Researcher: The target is a DUF3224 domain-containing protein from Emticicia, with this sequence: MKNTPKILVLLVLTLFVSSCFKKLKEDLTPSGSATLIANGTSVNLGTPTAVTLLGVVTIEANKDKSGYTILLNKADIKAGKTYDLKSSTGVFTFLHDGTYYSPSTGTLEITKFTDNKVVEGKFSFEGNAVGSTSKKMTASGTFSVNIIL

The starting antibody Fv, numbered sequentially along each chain, is: VH: DVQLQESGPSLVKPSQTLSLTCSVTGDSIVNQPNSWIRKFPGNRLEYMGYVLSEAIIAYNPSLKSRISITRDTSKNQYYLDLNSVTTEDTATYYCANRGFKYWGQGTLVTVSA VL: DIVLTQSPATLSVTPGNSVSLSCRASQSVEDGLHWYQQKSHESPRLLIKFASILLSGIPSRFSGSGSGTDFTLSINSVETEDFGMYFCQQVYDSNGTFGGGTKLEIK

Predicted complex (target, then binder):
């Protein structure tokens, strides 16, 4: 007769329950950092989020009517790849003090994308407020975000 | 709070274009996939596609030559156009968003001569 | 393309008993699988997102498990309000494929 089958089962059940709760907790909790410099001024952002759904990675870093949202097809993401922000209408949304700005020139570089777990990158752009030719923006930022899928 | 409502014709003739509107209240349609799903007689669901932005749109490959999903953010609405319909397109059409958390009530569209 | 196969097609159960519903993907979808309930004349209702995350407001007798290709929806102590159709959907790629459904009915 096996002398400790109940003890082994209890240990396995304990480990399983602990692992399950840790996975759920990690999946629900956003983590990472994001920076923004808008017209020479550092802007504090909240904890960014990154989610993959239906083959699209969405990165959001927003606080108090300022921040950015980045939308990328997962199949197009490669570490080191650069994206033109002007040619990607609707894939980069920038808001500062309640005003949306449209890039006239700018780039996004993805610096890390690890098995749909972490996305890191940086951007810079120059542009105008939507509906204005005189209200200008020069902005740059970095992000390093765990994907919470 | 958040409500989605499908609207459009309930009867469409073969070879015509089926056009539906999803009106969203209580939340914005920006920065998320806004989807269309249909349910055939016999309880089979088919994902039709989404519009996330004007640059990020995806369609079910079986519909790709006939389908268009568009949006108007100023009206907080998004749309389905399905061209060249046949009787096999008879279904209940749903709109859904926020990661499929919110669904409309569905609208039955019958394709019949 | 990813195909989802749900089994059994019909599952008969006496209220109070527990059941498990299966969804199998033709290739890995990681955790990208959702579970829905649809009762007659209602819209689909999302129960479980990303294989195991229970939506707010869904009774705790519902749970989801699995990853990759094999997924299970479990209902502990089935109640009469639980009868209806259950669907899985992969949200891993843009095709958003649904399974064929399992009908849960009273025995």
């Amino acid at each position: 007769m096996k002398n400790t089958p109940k003890i082994l089962v209890l240990l396995v059940l304990t480990l399983f329950v602990s692992s399950c709760f840790k996975k759920l907790k990690e999946d629900l909790t956003p983590s990472g950092s994001a920076t923004l410099i808008a017209n020479g001024t550092s802007v504090n952002l909240g904890t960014p989020t990154a989610v993959t759904l239906l083959g699209v990675v969405t990165i959001e870093a927003n606080k108090d009517k300022s921040g950015y949202t980045i939308l990328l097809n997962k199949a197009d993401i490669k570490a080191g790849k650069t994206y033109d922000l002007k040619s990607s209408t609707g894939v980069f949304t920038f808001l500062h003090d309640g005003t949306y700005y449209s890039p006239s020139t700018g780039t996004l570089e993805i610096t890390k994308f690890t098995d749909n777990k972490v996305v890191e990158g940086k951007f810079s752009f120059e542009g105008n407020a939507v509906g204005s030719t005189s209200k200008k923006m020069t902005a740059s930022g970095t992000f390093s975000v765990n994907i919470i899928l | 709070d958040v409500q989605l409502q499908e609207s459009g014709p309930s009867l469409v003739k073969p070879s015509q274009t089926l056009s539906l509107t999803c009106s969203v209240t209580g939340d914005s349609i920006v920065n998320q996939p806004n989807s269309w799903i249909r349910k055939f007689p016999g309880n089979r669901l088919e994902y039709m596609g989404y519009v996330l932005s004007e640059a990020i749109i995806a369609y079910n490959p079986s519909l790709k030559s006939r389908i268009s999903i568009t949006r108007d953010t100023s009206k907080n609405q998004y749309y389905l156009d399905l061209n060249s319909v046949t009787t096999e397109d008879t279904a209940t059409y749903y709109c859904a968003n926020r990661g499929f958390k919110y669904w409309g009530q569905g609208t039955l569209v019958t394709v019949s001569a | 393309d990813i195909v989802l196969t749900q089994s059994p097609a019909t599952l008969s159960v006496t209220p109070g008993n527990s059941v498990s519903l299966s969804c199998r993907a033709s290739q890995s979808v990681e955790d990208g699988l959702h579970w829905y309930q649809q009762k007659s004349h209602e819209s689909p209702r999302l129960l479980i997102k990303f294989a195991s995350i229970l939506l707010s407001g869904i009774p705790s007798r519902f749970s989801g498990s699995g990853s990759g290709t094999d997924f299970t929806l479990s209902i502990n102590s089935v109640e009469t309000e639980d009868f209806g159709m259950y669907f899985c959907q992969q949200v891993y790629d843009s095709n958003g494929t649904f399974g064929g459904g399992t009908k849960l009915e009273i025995k």

Modeller: Every structure and binding effect discussed here is a computed prediction, not a measurement.

Researcher: How does VH Y50W look for binding?

Modeller: Poor; predicted binding deteriorates, so the starting design remains the baseline. VH Tyr50, in CDR-H2, lies against target Leu54 and Val56 and hydrogen-bonds to the Leu54 backbone. With tryptophan, no reliable pose emerges. The larger ring, which lacks the hydroxyl, may not fit the same space.

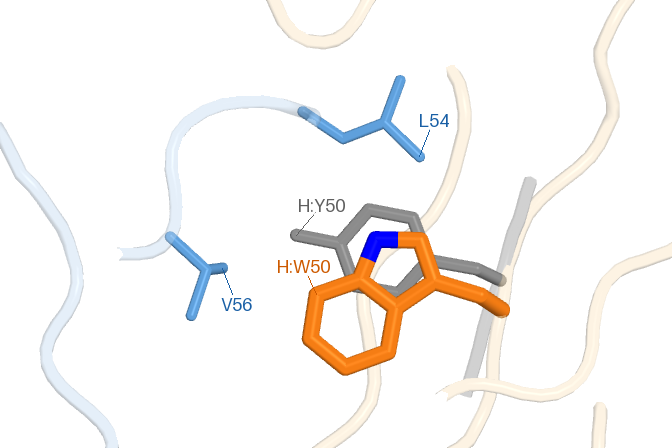
VH Y50W laid onto the earlier pose, with the old side chain gray, the new one orange, and target Leu54 and Val56 blue. Throughout, dashed lines are the polar contacts of just the one model drawn; some don't hold up in repeat predictions, and the text doesn't count them.

Researcher: Does VL D31L make the binder bind the target better?

Modeller: Yes, predicted binding goes up, and this becomes the baseline. VL Asp31, in CDR-L1, has no consistent contact with the target, whereas leucine reaches target Leu149. The pose shifts and VH Ile56 loses touch with target Leu71, but trading a charge for a hydrophobic contact seems to outweigh that.

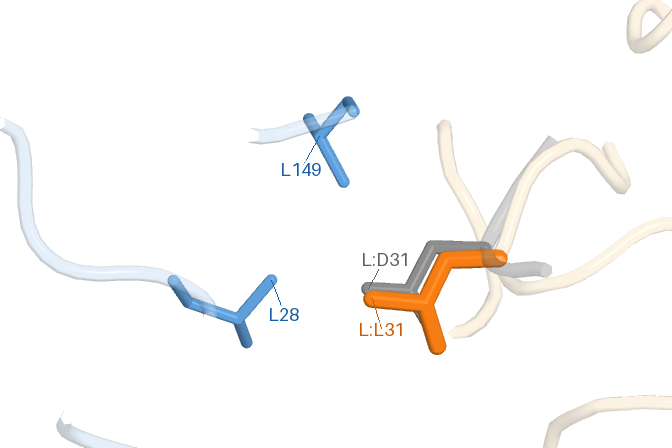
VL D31L near target Leu28 and Leu149, with the old binder laid onto the new pose.

Researcher: Does VH F100L make the association less stable?

Modeller: No, predicted stability is about the same, and the baseline keeps phenylalanine. VH Phe100, in CDR-H3, rests on target Leu54, while the smaller leucine makes no lasting contact. That contact apparently adds little, perhaps because other binder residues also surround Leu54.

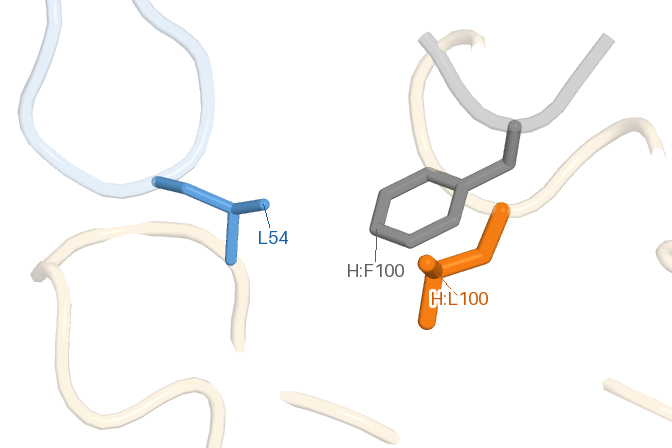
VH F100L beside target Leu54.

Researcher: What is the outlook for VH Y50D?

Modeller: Unfavorable; modelled binding weakens, so VH Tyr50 stays. Aspartate only grazes target Leu54, giving up the backbone hydrogen bond and the contact with target Val56. Elsewhere, VH Ser53 meets target Gly90, and VH Ile56 meets target Val56 and Leu71, without making up the loss. A short, charged side chain is probably a poor cover for this hydrophobic patch.

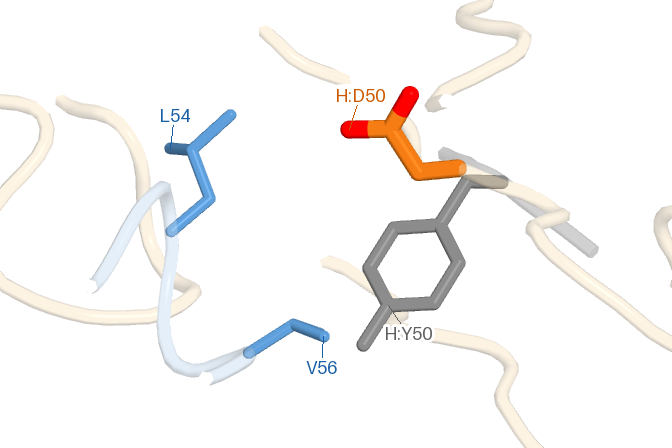
VH Y50D beside target Leu54 and Val56.

Researcher: Does VH L52R improve binding?

Modeller: No, it is predicted to bind worse and is dropped. VH Leu52, in CDR-H2, nestles against target Val56 and Leu71; arginine keeps only Leu71. The pose moves, bringing VH Ile56 onto target Leu71 but breaking the hydrogen bond from VH Tyr50 to the target Leu54 backbone. These nonpolar neighbors likely suit a compact hydrophobe better than a long, charged chain.

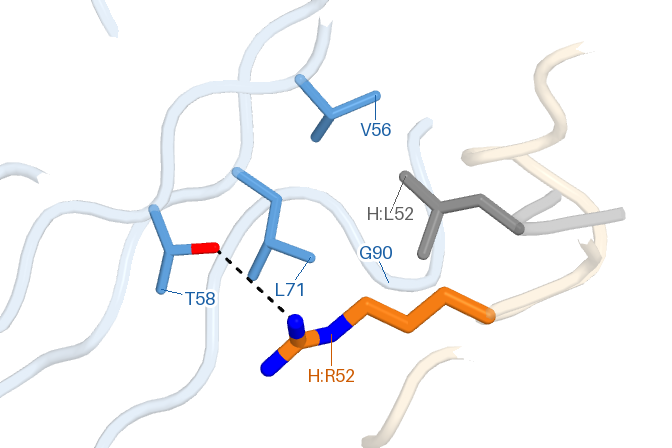
VH L52R among target Val56, Thr58, Leu71 and Gly90.

Researcher: Does VL G96V destabilize the complex?

Modeller: Yes, the computed association becomes far less stable, so glycine stays. VL Gly96, in CDR-L3, just brushes target Leu54, and the valine variant has no dependable pose. There may be no room for a side chain here, or the loop may need backbone angles that glycine adopts most easily.

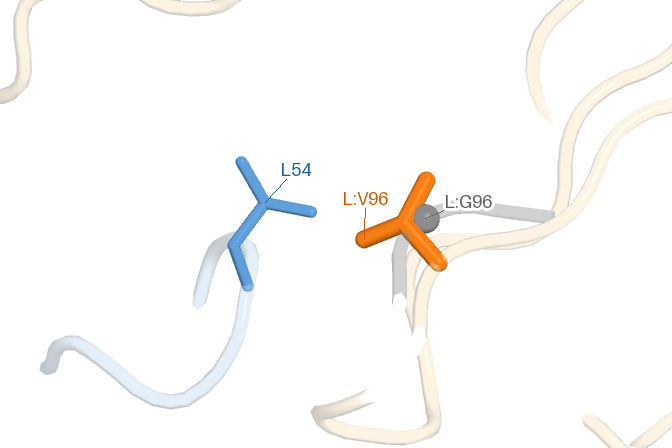
VL G96V laid onto the earlier pose, beside target Leu54.

Researcher: How does VH L52E look?

Modeller: Very poor; predicted binding falls sharply, and the baseline holds. Where VH Leu52 contacts target Val56 and Leu71, glutamate leaves the complex without a credible pose. Both charges fare worse than leucine, which suggests the position needs nonpolar character.

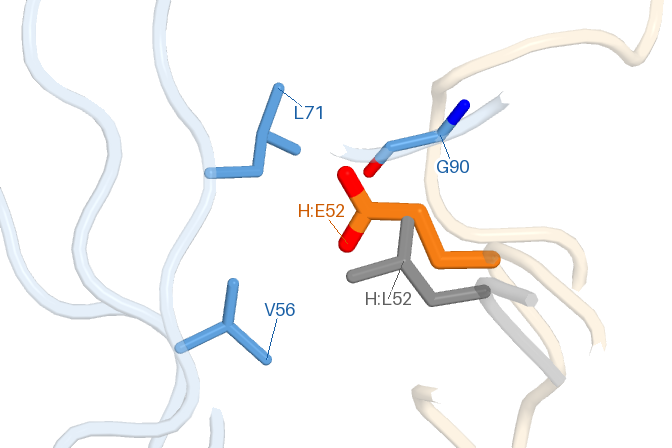
VH L52E laid onto the earlier pose, near target Val56, Leu71 and Gly90.

Researcher: Does the binder hold the target better with VH G99I?

Modeller: No, it is expected to bind far worse, and the edit is discarded. VH Gly99, in CDR-H3, makes only glancing contact with target Leu53. With isoleucine, the binder cannot be placed with any confidence. A hydrophobic neighbor does not guarantee spare room, and the branched side chain may crowd the interface or distort the loop.

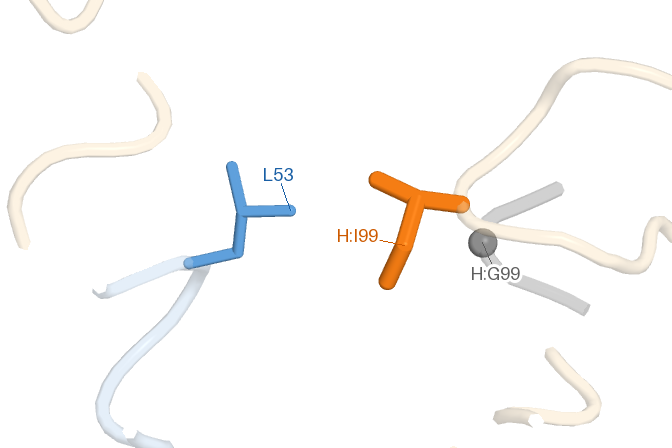
VH G99I beside target Leu53.

Researcher: Is the association less stable with VL S94A?

Modeller: Yes, far less stable in the prediction, so serine stays. VL Ser94, in CDR-L3, lightly touches target Leu54 and Gly55, and alanine yields no trustworthy pose. Such faint contacts don't explain so large an effect. The hydroxyl might help shape the loop, but that is conjecture.

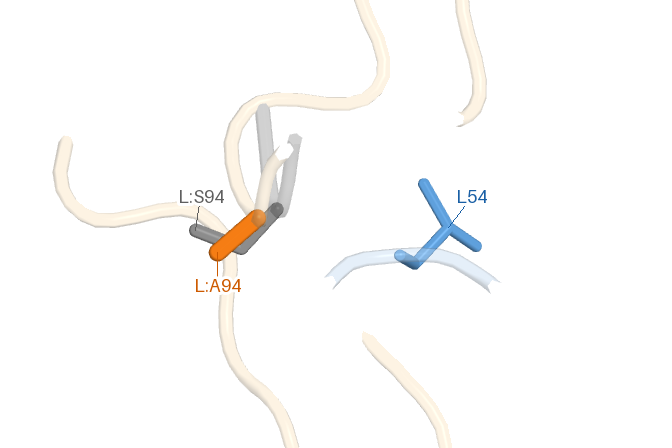
VL S94A beside target Leu54.

Researcher: How does VL G96D look for binding?

Modeller: Very poor; computed binding drops steeply, leaving the baseline unchanged. VL Gly96 skims target Leu54, while aspartate, like valine, gives no convincing pose. Since a charged and a nonpolar replacement both do badly, space or backbone shape is a likelier cause than charge alone.

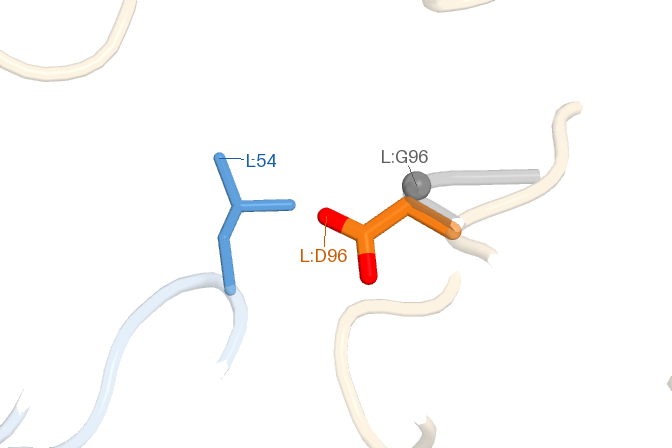
VL G96D laid onto the earlier pose, beside target Leu54.

Researcher: Does VL F50Y make it bind better?

Modeller: Yes, modelled binding rises, and the edit joins VL D31L in the baseline. VL Phe50, in CDR-L2, sits against target Val51 and Leu149 at this step. Tyrosine preserves those contacts and adds a hydrogen bond to the backbone of target Thr52. The gain plausibly comes from satisfying a polar group on that strand without sacrificing the ring's packing.

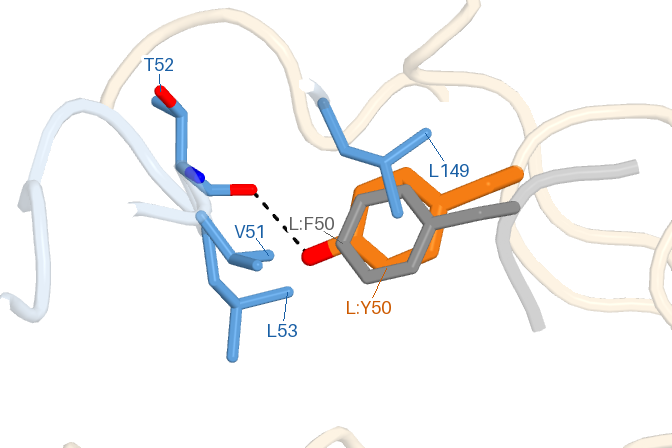
VL F50Y among target Val51, Thr52, Leu53 and Leu149.

Researcher: Does VH P33F make the association less stable?

Modeller: No, the predicted association becomes more stable, and the baseline takes this edit too. In the pose it starts from, VH Pro33, in CDR-H1, scarcely reaches target Leu53 and Leu54. Phenylalanine presses against both and against target Val56, and VH Ile56 regains target Leu71. VH Tyr50 loses its Val56 contact and its hydrogen bond to the Leu54 backbone, so fuller hydrophobic coverage appears to be worth more than those.

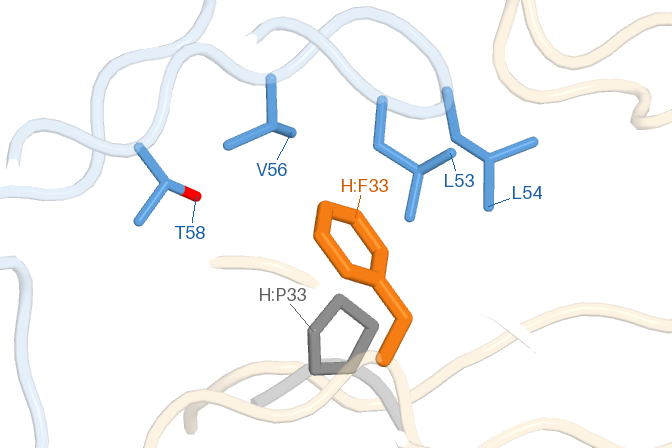
VH P33F among target Leu53, Leu54, Val56 and Thr58.

Researcher: How does the reversal, VL Y50F, look on this baseline?

Modeller: Unremarkable, with predicted binding essentially unchanged, so tyrosine stays. Phenylalanine gives up the hydrogen bond to target Thr52, keeps Val51 and Leu149, and adds Leu53. Meanwhile, framework residue VH Tyr47 comes away from target Leu54. With VH Phe33 present, the extra packing may offset the missing bond, so the hydroxyl's value seems to depend on its surroundings.

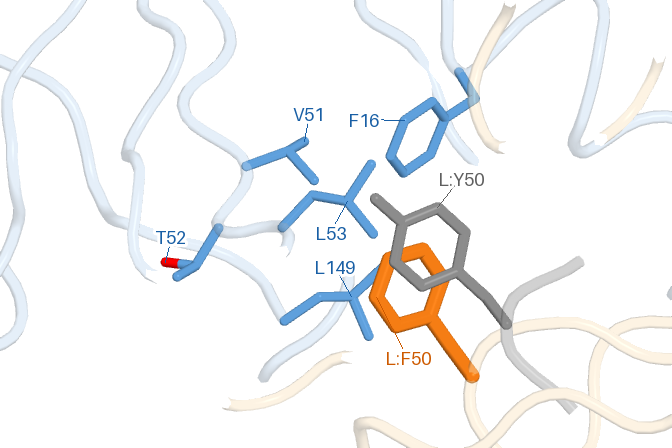
VL Y50F with target Phe16, Val51, Thr52, Leu53 and Leu149.

Researcher: Does VL D93T strengthen binding?

Modeller: No, computed binding stays about the same, and the edit is not kept. VL Asp93, in CDR-L3, has marginal contact with target Leu54 and Gly55, and threonine only skims Leu54. Unlike the edit at VL position 31, this one removes a charge without adding packing, which may be why little changes.

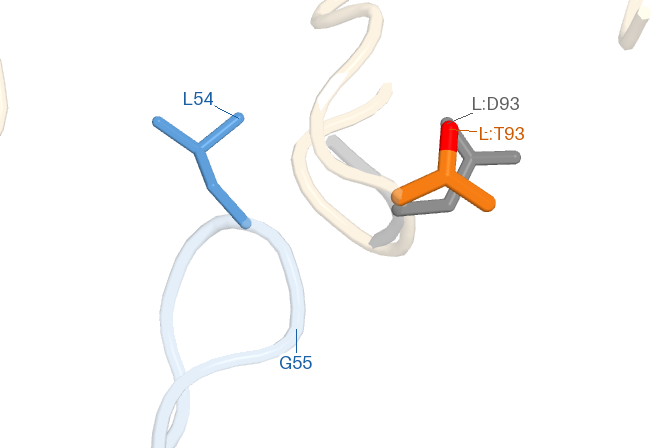
VL D93T beside target Leu54 and Gly55.

Researcher: Does VL V91I make the complex less stable?

Modeller: No, modelled stability is about the same, so valine remains. VL Val91, in CDR-L3, lies against target Leu53 and Leu54 and forms a backbone-to-backbone hydrogen bond with Leu54. Isoleucine does all the same things, and its extra carbon reaches no new partner.

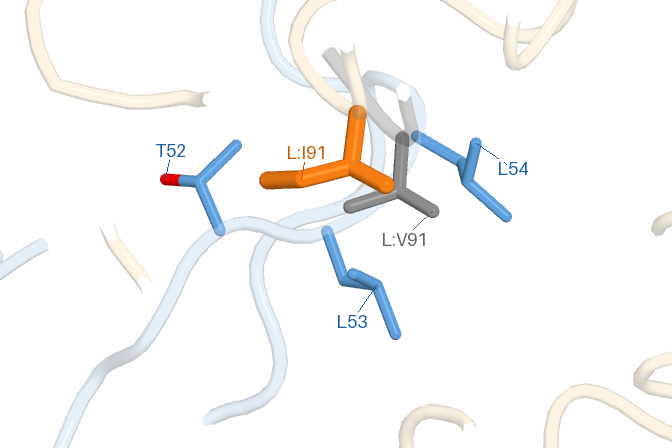
VL V91I beside target Thr52, Leu53 and Leu54.

Researcher: Which design is best overall?

Modeller: The one carrying VH P33F + VL D31L + VL F50Y. It is predicted to bind far better than the start, with a confidently modelled interface. Its sequence is: VH: DVQLQESGPSLVKPSQTLSLTCSVTGDSIVNQFNSWIRKFPGNRLEYMGYVLSEAIIAYNPSLKSRISITRDTSKNQYYLDLNSVTTEDTATYYCANRGFKYWGQGTLVTVSA VL: DIVLTQSPATLSVTPGNSVSLSCRASQSVELGLHWYQQKSHESPRLLIKYASILLSGIPSRFSGSGSGTDFTLSINSVETEDFGMYFCQQVYDSNGTFGGGTKLEIK

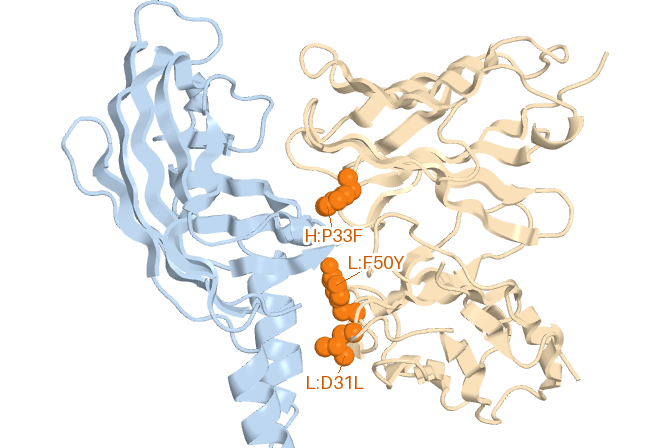
The whole final complex, with the target pale blue, the binder pale orange, and side chains that differ from the start as orange spheres.

Researcher: What does this target want from a binder?

Modeller: The predictions favor hydrophobic coverage of target Leu53, Leu54 and Val56. An aromatic ring at VH position 33 spans that patch, while VH Tyr47, Tyr50 and Phe100 gather around Leu54, though leucine can replace Phe100. Valine or isoleucine suits VL position 91, whose backbone pairs with target Leu54, next to a backbone hydrogen bond between VL Tyr92 and target Gly55.

On one flank, they favor nonpolar VH Leu52 against target Val56 and Leu71, with VH Ile56 also on Leu71. VH Asn31 adds contact with target Thr69 and a hydrogen bond to Thr93. On the other flank, they favor leucine at VL position 31 against target Leu149, and tyrosine or phenylalanine at VL position 50 against Val51 and Leu149.

They disfavor either charge at VH position 52, and tryptophan or aspartate in place of VH Tyr50. They also favor leaving VH Gly99, VL Gly96 and VL Ser94 alone: these small residues hardly touch the target, yet every replacement tried is predicted to bind far worse.